The target is protein FAM136A from Polarella glacialis.

Target sequence: MDDVQKFTKLVEDLQSRVQVQMLPSEKKMAQCALDCYNVPTDYNAVHRCVEGCQNQMQQVAKRVSGEFESLQGSVQACQQSVIKRLEPKFENARSDPEAQKALTVEFENGARRCIKDAEPLLGEMEARVKNILR

Starting minibinder: MSKIDEFLEEVEENLEKTDLSESQKKRTMDSAKEYARLFLARGADDEEGLEKLVDMLKKFRPMVDPDIFDRALEGFLSR

Here is the predicted structure of the unmutated complex.
């Protein structure tokens, strides 16, 4: 399994674990909303109560998804830096197929390094997600 | 209009059909555009260049939703 396939699998496995870890928070939100109906004295008060429960869960979900978006942004920014460095070299090599070939290998190595450098960050990311969900 | 430009328009159209957030759509589109810049810079904006761009996107798309790129590539491959 190459480095890209390995990283993809690690992220997919983390996403699956996080989905399961979200279930207790979803149950808590459902119970919170259900409790709003125990003393139904005012239509607007009940629905404001329910909205509060939903907003709490939405903030938890946003923080969790934000961790995955941050990871994606880090890999993209790293690869963009490689592209920015190589773009003028490709322009200078328009008439030189052997130089283009070498530059393509350099890009692939740089893009792969971005992925390898992100791999150790997954453990810290999972720890932050567990803290969000506790 | 180059083949790469046509591809980028198709990717954008396919992204608008998804339920991804606007942030994810922008991030995916920016990634496709950045990779395309390598091919445009070396003048490889014909059909052969597009095929190589697509291959490179397939190889290095671990953080972009694979289904979105696959749907965009399906439109290209069905031509």
């Amino acid at each position: 399994m190459d480095d890209v396939q390995k990283f993809t699998k690690l992220v997919e496995d983390l996403q699956s674990r996080v989905q399961v870890q979200m279930l207790p928070s979803e149950k808590k939100m459902a119970q919170c909303a259900l409790d709003c109906y125990n003393v139904p004295t005012d239509y607007n008060a009940v629905h404001r109560c329910v909205e509060g429960c939903q907003n709490q869960m939405q903030q938890v979900a946003k923080r969790v998804s934000g961790e995955f978006e941050s990871l994606q942004g880090s890999v993209q920014a790293c690869q963009q830096s490689v592209i920015k460095r190589l773009e003028p070299k490709f322009e200078n090599a328009r008439s030189d197929p052997e130089a283009q070939k070498a530059l393509t290998v350099e890009f692939e190595n740089g893009a792969r390094r971005c992925i390898k450098d992100a791999e150790p960050l997954l453990g810290e990311m999972e720890a932050r997600v567990k803290n969000i969900l506790r | 209009m180059s083949k790469i430009d046509e591809f980028l328009e198709e990717v954008e159209e396919n992204l608008e059909k998804t339920d991804l957030s606007e942030s994810q759509k922008k991030r995916t589109m920016d990634s496709a555009k950045e990779y395309a810049r390598l091919f445009l810079a070396r003048g490889a904006d014909d059909e052969e260049g597009l095929e190589k761009l697509v291959d490179m996107l397939k190889k290095f798309r671990p953080m972009v939703d694979p289904d979105i790129f696959d749907r965009a590539l399906e439109g290209f491959l069905s031509r």

Nothing here is measured: the structures are computed, and every effect on binding is a judgement drawn from the predicted interface.

## Mutant 1

How does the starting binder fare with Gln24Tyr/Arg37Gln/Leu38Ile/Ala41Ser, all in helix 2?

Result: It becomes a far poorer predicted binder, with no reliable docking position. In the starting design, Arg37 forms a salt bridge with target Glu87, and Leu38 rests on the target's hydrophobic Ile83, Leu86, Phe90 and Phe107. Removing that charge or reshaping that packing could be costly, but the four replacements cannot be separated.

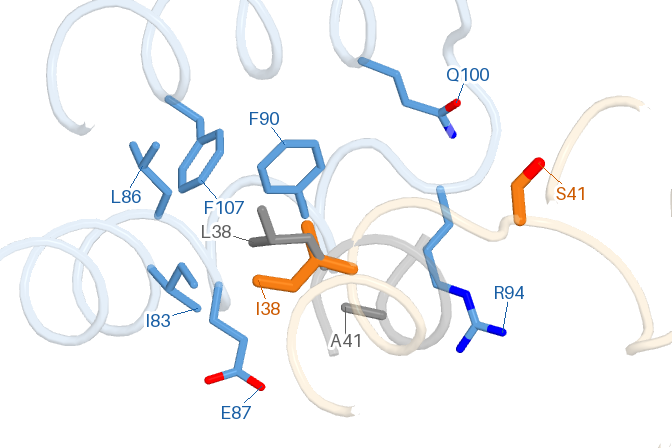
Leu38Ile and Ala41Ser near target Ile83, Leu86, Phe90 and Phe107, with old side chains gray, new ones orange and target residues blue. Dashes in these pictures mark polar contacts in a single prediction; the discussion ignores those that don't recur across predictions.

## Mutant 2

What does Glu34Phe/Leu38Asn/Pro62Arg/Met63Trp do to the starting design?

Result: This is also a much poorer predicted binder, and its placement is uncertain. The original loop residue Pro62 touches target Val4, Phe7 and Ile115, while Met63 meets target Leu71, Gln72 and Val75. Polar side chains at binder positions 38 and 62 probably suit their oily surroundings badly, though neither is tested alone.

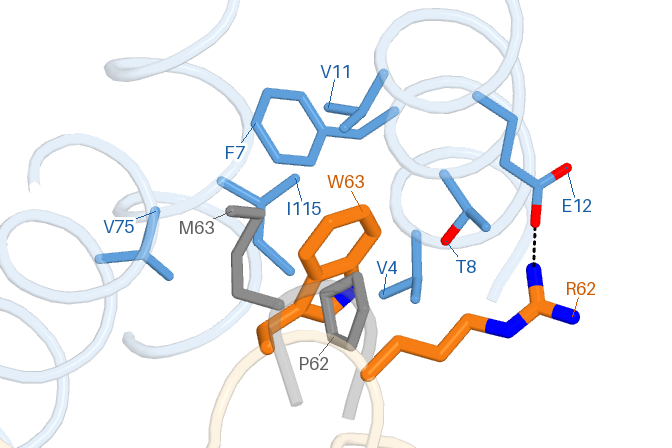
Met63Trp and Pro62Arg beside target Val4, Phe7, Val11 and Ile115.

## Mutant 3

What follows from Lys59Leu alone, in helix 3?

Result: A far poorer predicted binder follows, again without a dependable bound structure. Leucine cannot make the salt bridge between Lys59 and target Glu108. Later designs manage without that bridge, however, so its loss may be only part of the explanation.

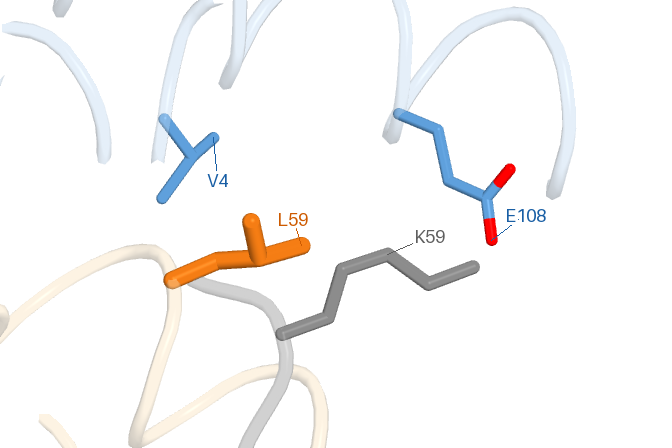
Lys59Leu, laid onto the starting design's pose, with target Val4 and Glu108.

## Mutant 4

How does Arg27Ile, in helix 2, compare with the start?

Result: The mutant is a far better predicted binder and becomes the incumbent. Ile27 keeps arginine's packing against target Gln72 and Gln76 and adds Gly73, although a backbone hydrogen bond to Gln76 goes. Glycine leaves a shallow patch on a helix, and a shorter, uncharged side chain may settle there more readily than a long, flexible, charged one.

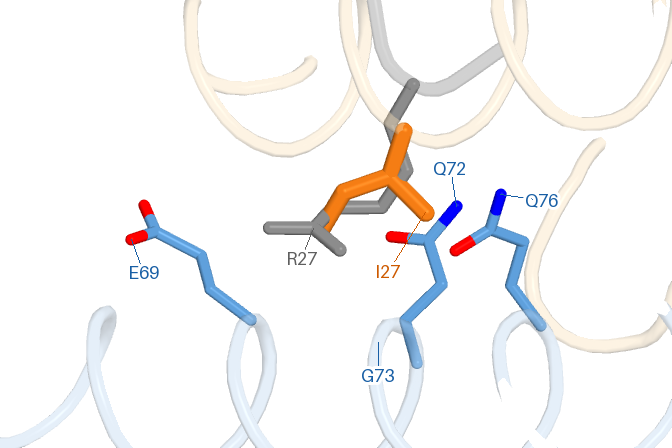
Arg27Ile among target Glu69, Gln72, Gly73 and Gln76.

## Mutant 5

With Ile27 carried forward, what is the effect of Phe60Ile in helix 3?

Result: It gives a much poorer predicted binder. The Phe60 ring spans target Val4, Glu108, Ala111 and Arg112. Isoleucine keeps Ala111 and picks up Phe107 but loses the others, and binder Leu38 slips off target Leu86 and Phe107. A new salt bridge from Lys59 to target Glu108 does not compensate, suggesting that the ring's breadth matters.

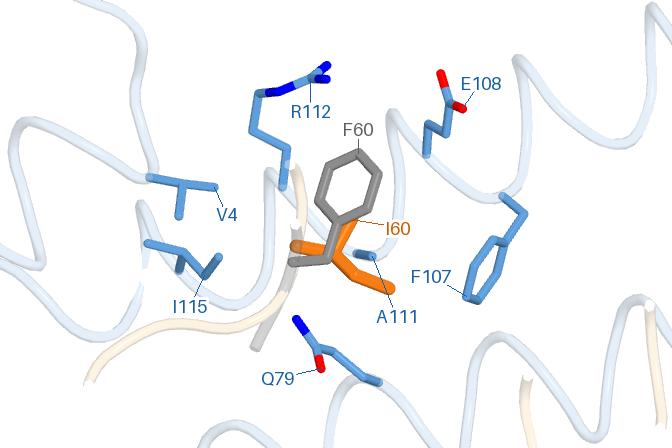
Phe60Ile with target Val4, Phe107, Glu108, Ala111 and Arg112.

## Mutant 6

Where does Gln24Asn/Glu34Lys/Lys59Arg/Phe60Trp stand against the incumbent?

Result: It is a poorer predicted binder by a wide margin. Trp60 covers the same target residues as phenylalanine, plus Phe107, while Lys34 and Arg59 form salt bridges with target Glu87 and Asp2, respectively. Yet the binder shifts, and Ile27 loses target Gln72 and Gly73. The local gains may come at the expense of the overall fit.

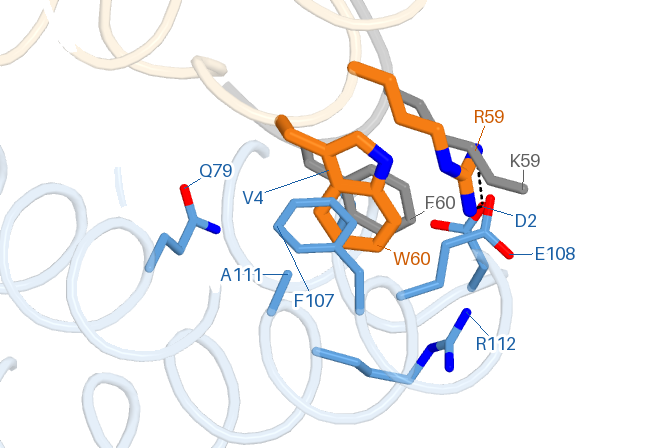
Phe60Trp and Lys59Arg near target Asp2, Val4, Phe107 and Arg112.

## Mutant 7

What happens with Ser23Lys/Asp30Glu/Ser31Asn/Arg37Leu, all along helix 2?

Result: The design is a far poorer predicted binder than the incumbent. Lys23 still touches target Glu69, Glu30 makes no lasting contact, and Asn31 settles against target Gln76. Leu37 only grazes target Glu87, where arginine had a salt bridge. That missing charge pair is a plausible cause, though it is not isolated.

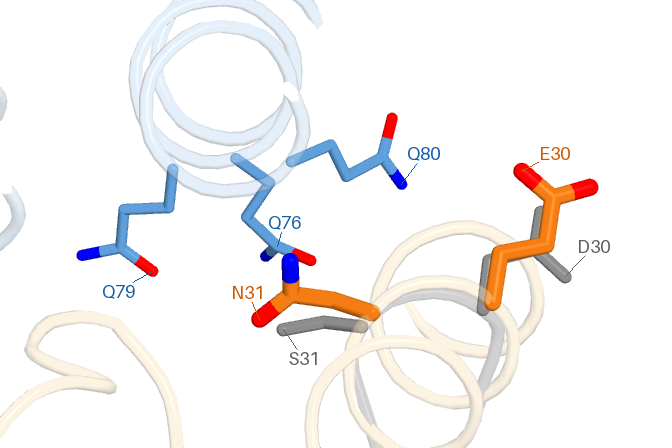
Ser31Asn and Asp30Glu facing target Gln76, Gln79 and Gln80.

## Mutant 8

How does the incumbent respond to Ser21Thr/Ser23Lys/Glu34Asp/Arg42Lys?

Result: This mutant is a better predicted binder, and all four replacements go forward. Thr21, in a loop, keeps serine's hydrogen bond to target Glu69 and adds packing, with Lys23 against the same acidic residue. Asp34 still touches target Gln80 but drops a hydrogen bond, and Lys42 loses arginine's contact with target Phe90. The fit around Glu69 may help, but no single replacement can be credited.

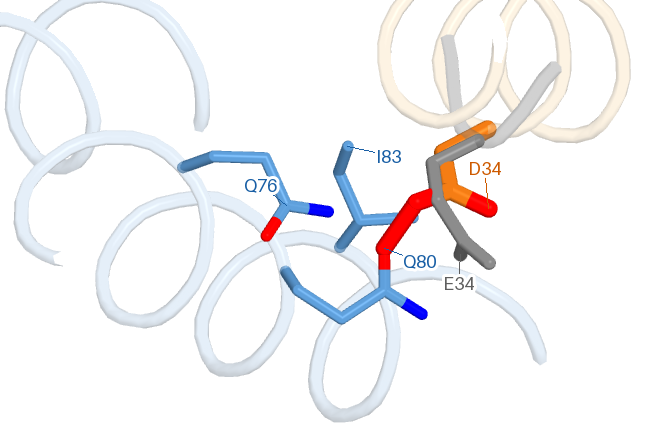
Glu34Asp beside target Gln76, Gln80 and Ile83.

## Mutant 9

What does Thr21Ser/Ile27Leu/Met56Glu/Arg61Asn change?

Result: It is about as good a predicted binder as the incumbent, which stays. Leu27 still covers target Gln72 and Gly73. Ser21 packs less, Glu56 brings a negative charge near target Glu108, and Asn61 gives up arginine's hydrogen bond to target Gln79. These changes may each be mild, or gains and losses may cancel.

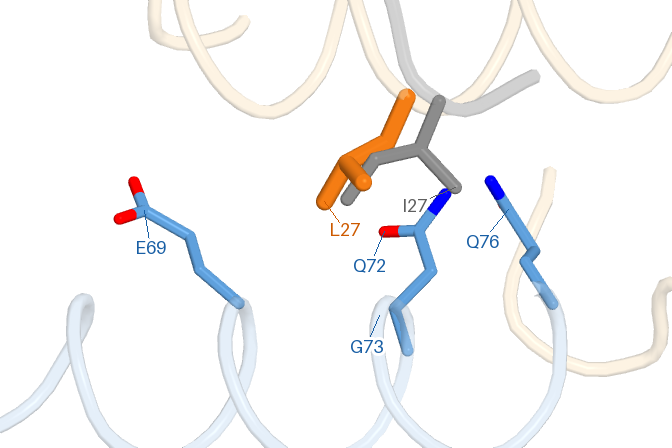
Ile27Leu with target Glu69, Gln72, Gly73 and Gln76.

## Mutant 10

How does Phe60Ile fare on the present incumbent?

Result: Once more it makes a far poorer predicted binder. Ile60 again loses target Val4, Glu108 and Arg112, while binder Ile27 leaves target Gly73 and Leu38 leaves target Leu86. The same pattern in two backgrounds suggests that Phe60 helps seat the whole binder.

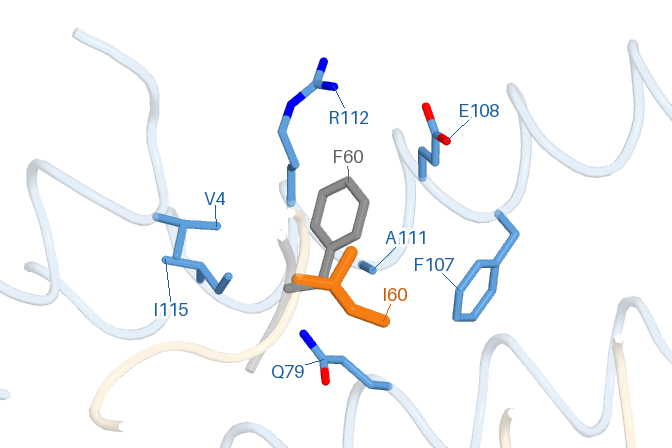
Phe60Ile near target Val4, Gln79, Phe107, Ala111 and Arg112.

## Mutant 11

What is the effect of Leu40Arg in helix 2?

Result: The mutant is neither a better nor a poorer predicted binder, and is not kept. Leu40 only brushes target Arg94, and Arg40 meets it through a backbone hydrogen bond. The side chain at this edge of the interface seems to matter little.

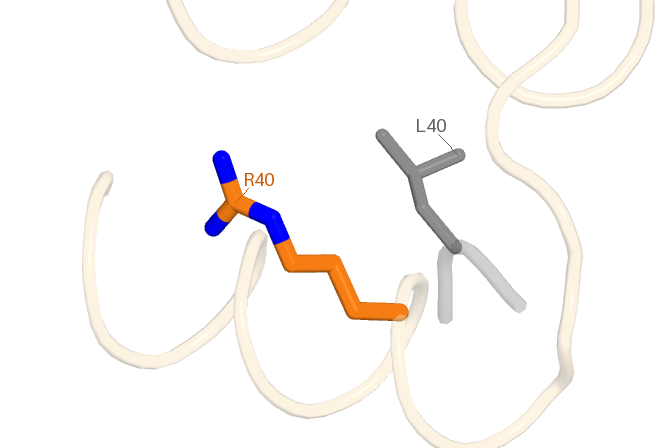
Leu40Arg, with no target residue near enough to be drawn.

## Mutant 12

What comes of Lys23Phe/Gln24Leu/Ala41Gly/Phe60Tyr?

Result: The outcome is a much poorer predicted binder that finds no convincing position on the target. Leucine cannot reproduce Gln24's side-chain hydrogen bonding, which in the incumbent likely accounts for its bond to target Gln72. Glycine tends to loosen a helix, and tyrosine adds a hydroxyl to the closely packed ring at 60. Any of these could contribute.

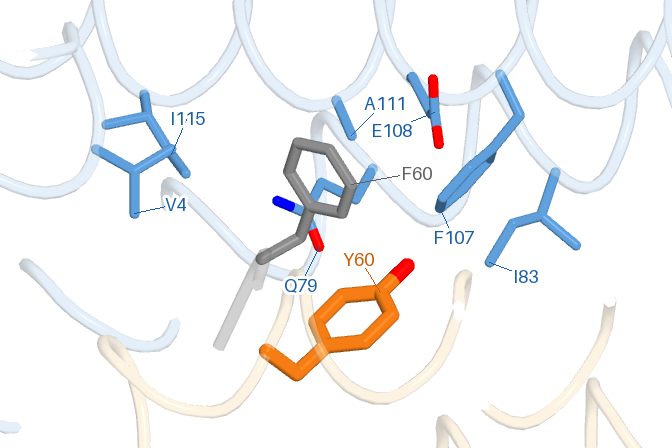
Phe60Tyr, laid onto the incumbent's pose, with target Val4, Gln79, Phe107 and Ala111.

## Mutant 13

How does Lys23Phe/Gln24Val/Asp34Glu/Arg37Met compare?

Result: As a predicted binder it is far poorer, and its bound structure is unresolved. Hydrophobic side chains replace the polar ones that meet target Glu69 and Gln72, and methionine cannot keep Arg37's salt bridge to target Glu87. A polar surface plausibly needs polar partners, but the individual effects are unknown.

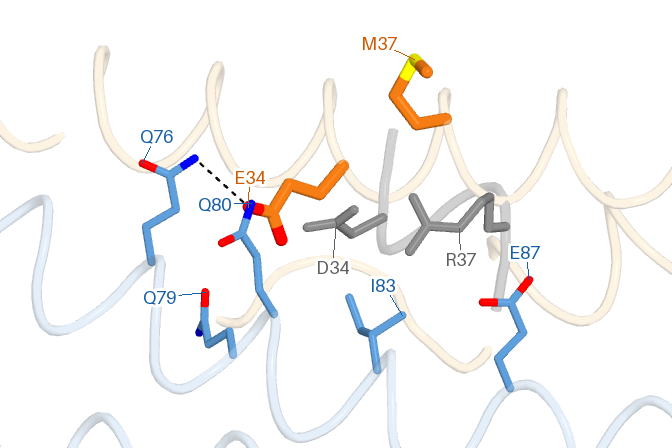
Asp34Glu and Arg37Met opposite target Gln80, Ile83 and Glu87.

## Mutant 14

What does Tyr35Leu do on its own, midway along helix 2?

Result: It makes a poorer predicted binder. Tyr35 hydrogen-bonds to target Gln79 and lies against Ile83 and Phe107, of which leucine keeps only Phe107. Binder Phe60 also loses its backbone hydrogen bond to Gln79. The smaller side chain appears to leave this central patch underfilled.

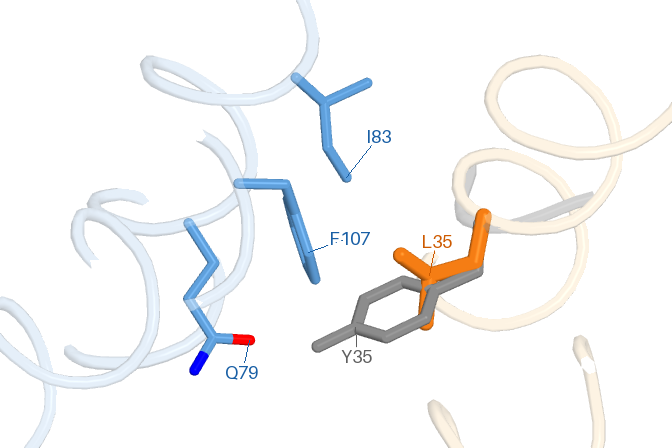
Tyr35Leu with target Gln79, Ile83 and Phe107.

## Mutant 15

Where does Lys23Ser/Ile27Gln/Tyr35Phe/Lys52Glu land?

Result: It is an equally good predicted binder, near enough, so the incumbent stays. Phe35 holds target Ile83 and Phe107 without the hydrogen bond to Gln79, hinting that packing matters more than the hydroxyl. Gln27 loses target Gly73 but hydrogen-bonds to the backbone of Glu69. Ser23 still touches that glutamate, and Glu52 only skims target Thr104.

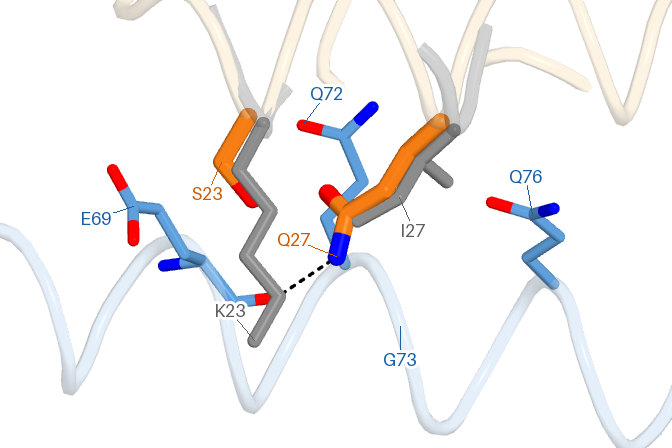
Ile27Gln and Lys23Ser near target Glu69, Gln72, Gly73 and Gln76.

## Mutant 16

What follows from the charge reversal Lys23Glu?

Result: The design is much the same as a predicted binder, and Lys23 is retained. Both side chains rest against target Glu69 without a salt bridge. Charge at this position therefore seems unimportant, which argues against electrostatic attraction as the source of mutant 8's gain.

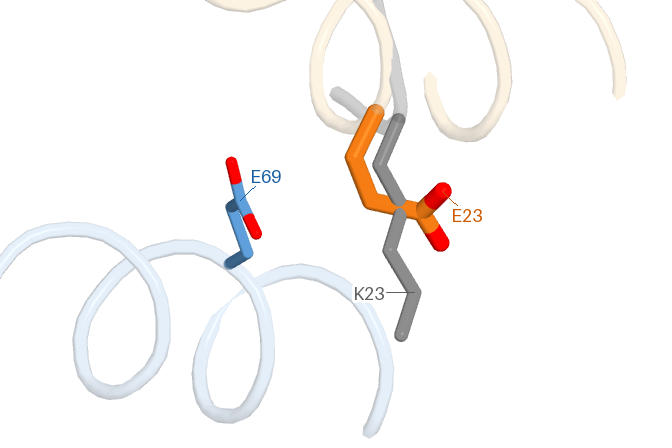
Lys23Glu next to target Glu69.

## Mutant 17

What happens when Thr21Ser/Lys23Ser/Ile27Arg/Asp34Glu restores four starting residues?

Result: A far poorer predicted binder emerges. The contacts hardly explain it: all four positions keep their target partners, though binder Gln24 loses its hydrogen bond to target Gln72. Mutant 4 makes Arg27 the leading suspect. Since arginine touches target Gly73 here, that contact alone cannot account for isoleucine's advantage.

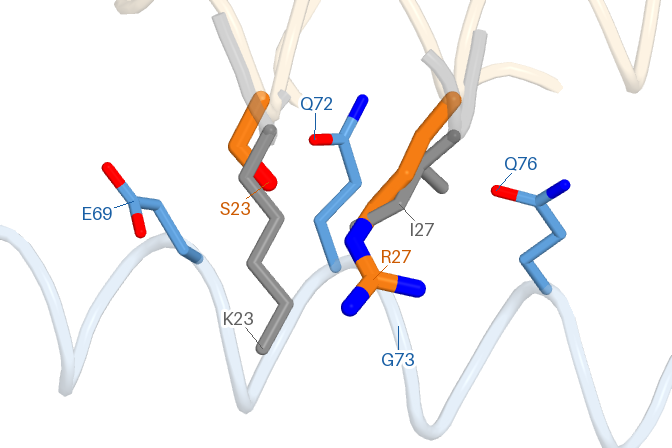
Ile27Arg and Lys23Ser with target Glu69, Gln72, Gly73 and Gln76.

## Mutant 18

How does Arg61Ser, in the loop after helix 3, fare?

Result: It yields a better predicted binder and becomes the incumbent. Ser61 has no steady target contact, so arginine's hydrogen bond to target Gln79 is gone, and binder Met56 also leaves target Phe107. These losses do not explain the gain. A small side chain may simply let the loop settle more easily.

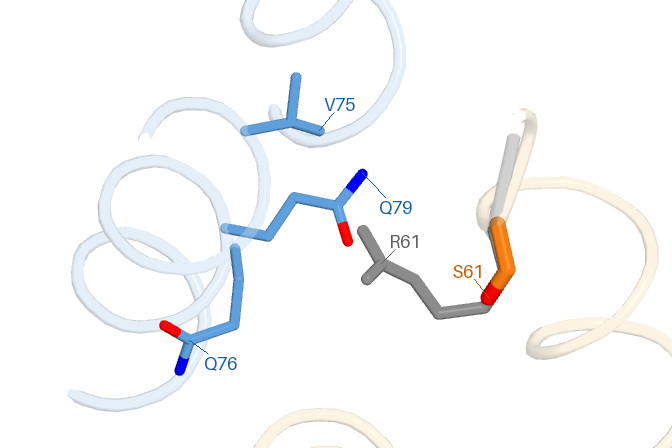
Arg61Ser near target Val75, Gln76 and Gln79.

## Mutant 19

With Ser61 in place, what does Gln24Arg/Tyr35Leu/Ala41Val/Lys42Met do?

Result: The mutant and the incumbent are comparable predicted binders, so the incumbent stands. Arg24 preserves the hydrogen bond to target Gln72, Val41 adds contact with target Phe90, and Met42 lies against Phe90 and Gln100. Leu35 now reaches target Ile83 as well as Phe107, unlike in mutant 14. That recovery, or the extra packing nearby, may offset the loss of the ring.

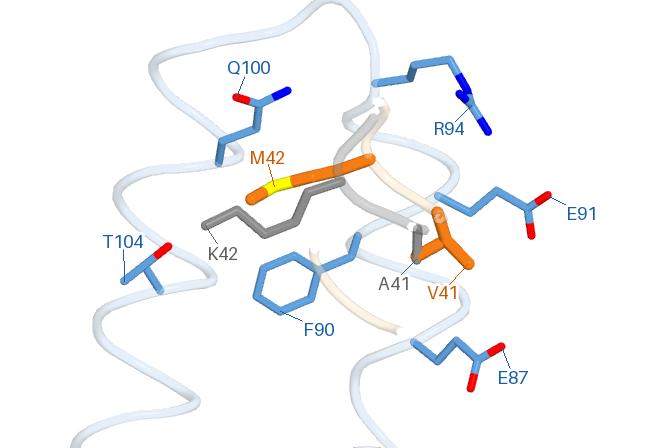
Ala41Val and Lys42Met with target Glu87, Phe90, Glu91 and Gln100.

## What the target wants

The best design is mutant 18, which carries Ser21Thr/Ser23Lys/Arg27Ile/Glu34Asp/Arg42Lys/Arg61Ser. It is a far better predicted binder than the start, and its interface is modelled with confidence.

Final sequence: MSKIDEFLEEVEENLEKTDLTEKQKKITMDSAKDYARLFLAKGADDEEGLEKLVDMLKKFSPMVDPDIFDRALEGFLSR

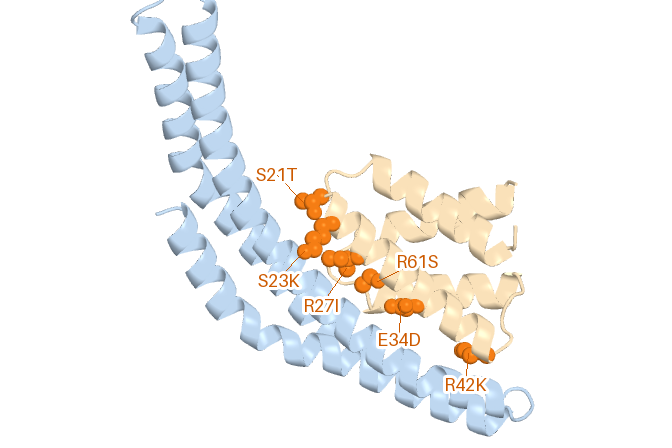
The final complex, with the target pale blue, the binder pale orange and the side chains that differ from the start as orange spheres.

The predictions favor a hydrophobic center with polar edges. The clearest preferences are for phenylalanine at binder position 60, against target Val4, Phe107 and Ala111, and for an uncharged side chain, with isoleucine the best supported, at 27 over target Gln72, Gly73 and Gln76. Position 35 favors an aromatic ring that covers target Ile83 and Phe107. Leu38, Pro62 and Met63 complete the hydrophobic contact, although they are replaced only in combinations.

At the edges, the predictions favor keeping Lys59 and a small residue at 61. More tentatively, they favor Arg37 opposite target Glu87 and a hydrogen-bonding side chain at 24 for target Gln72. Positions 23 and 40 tolerate changes of charge. The replacements to avoid are arginine at 27, leucine at 59, isoleucine at 60 and, on its own, leucine at 35.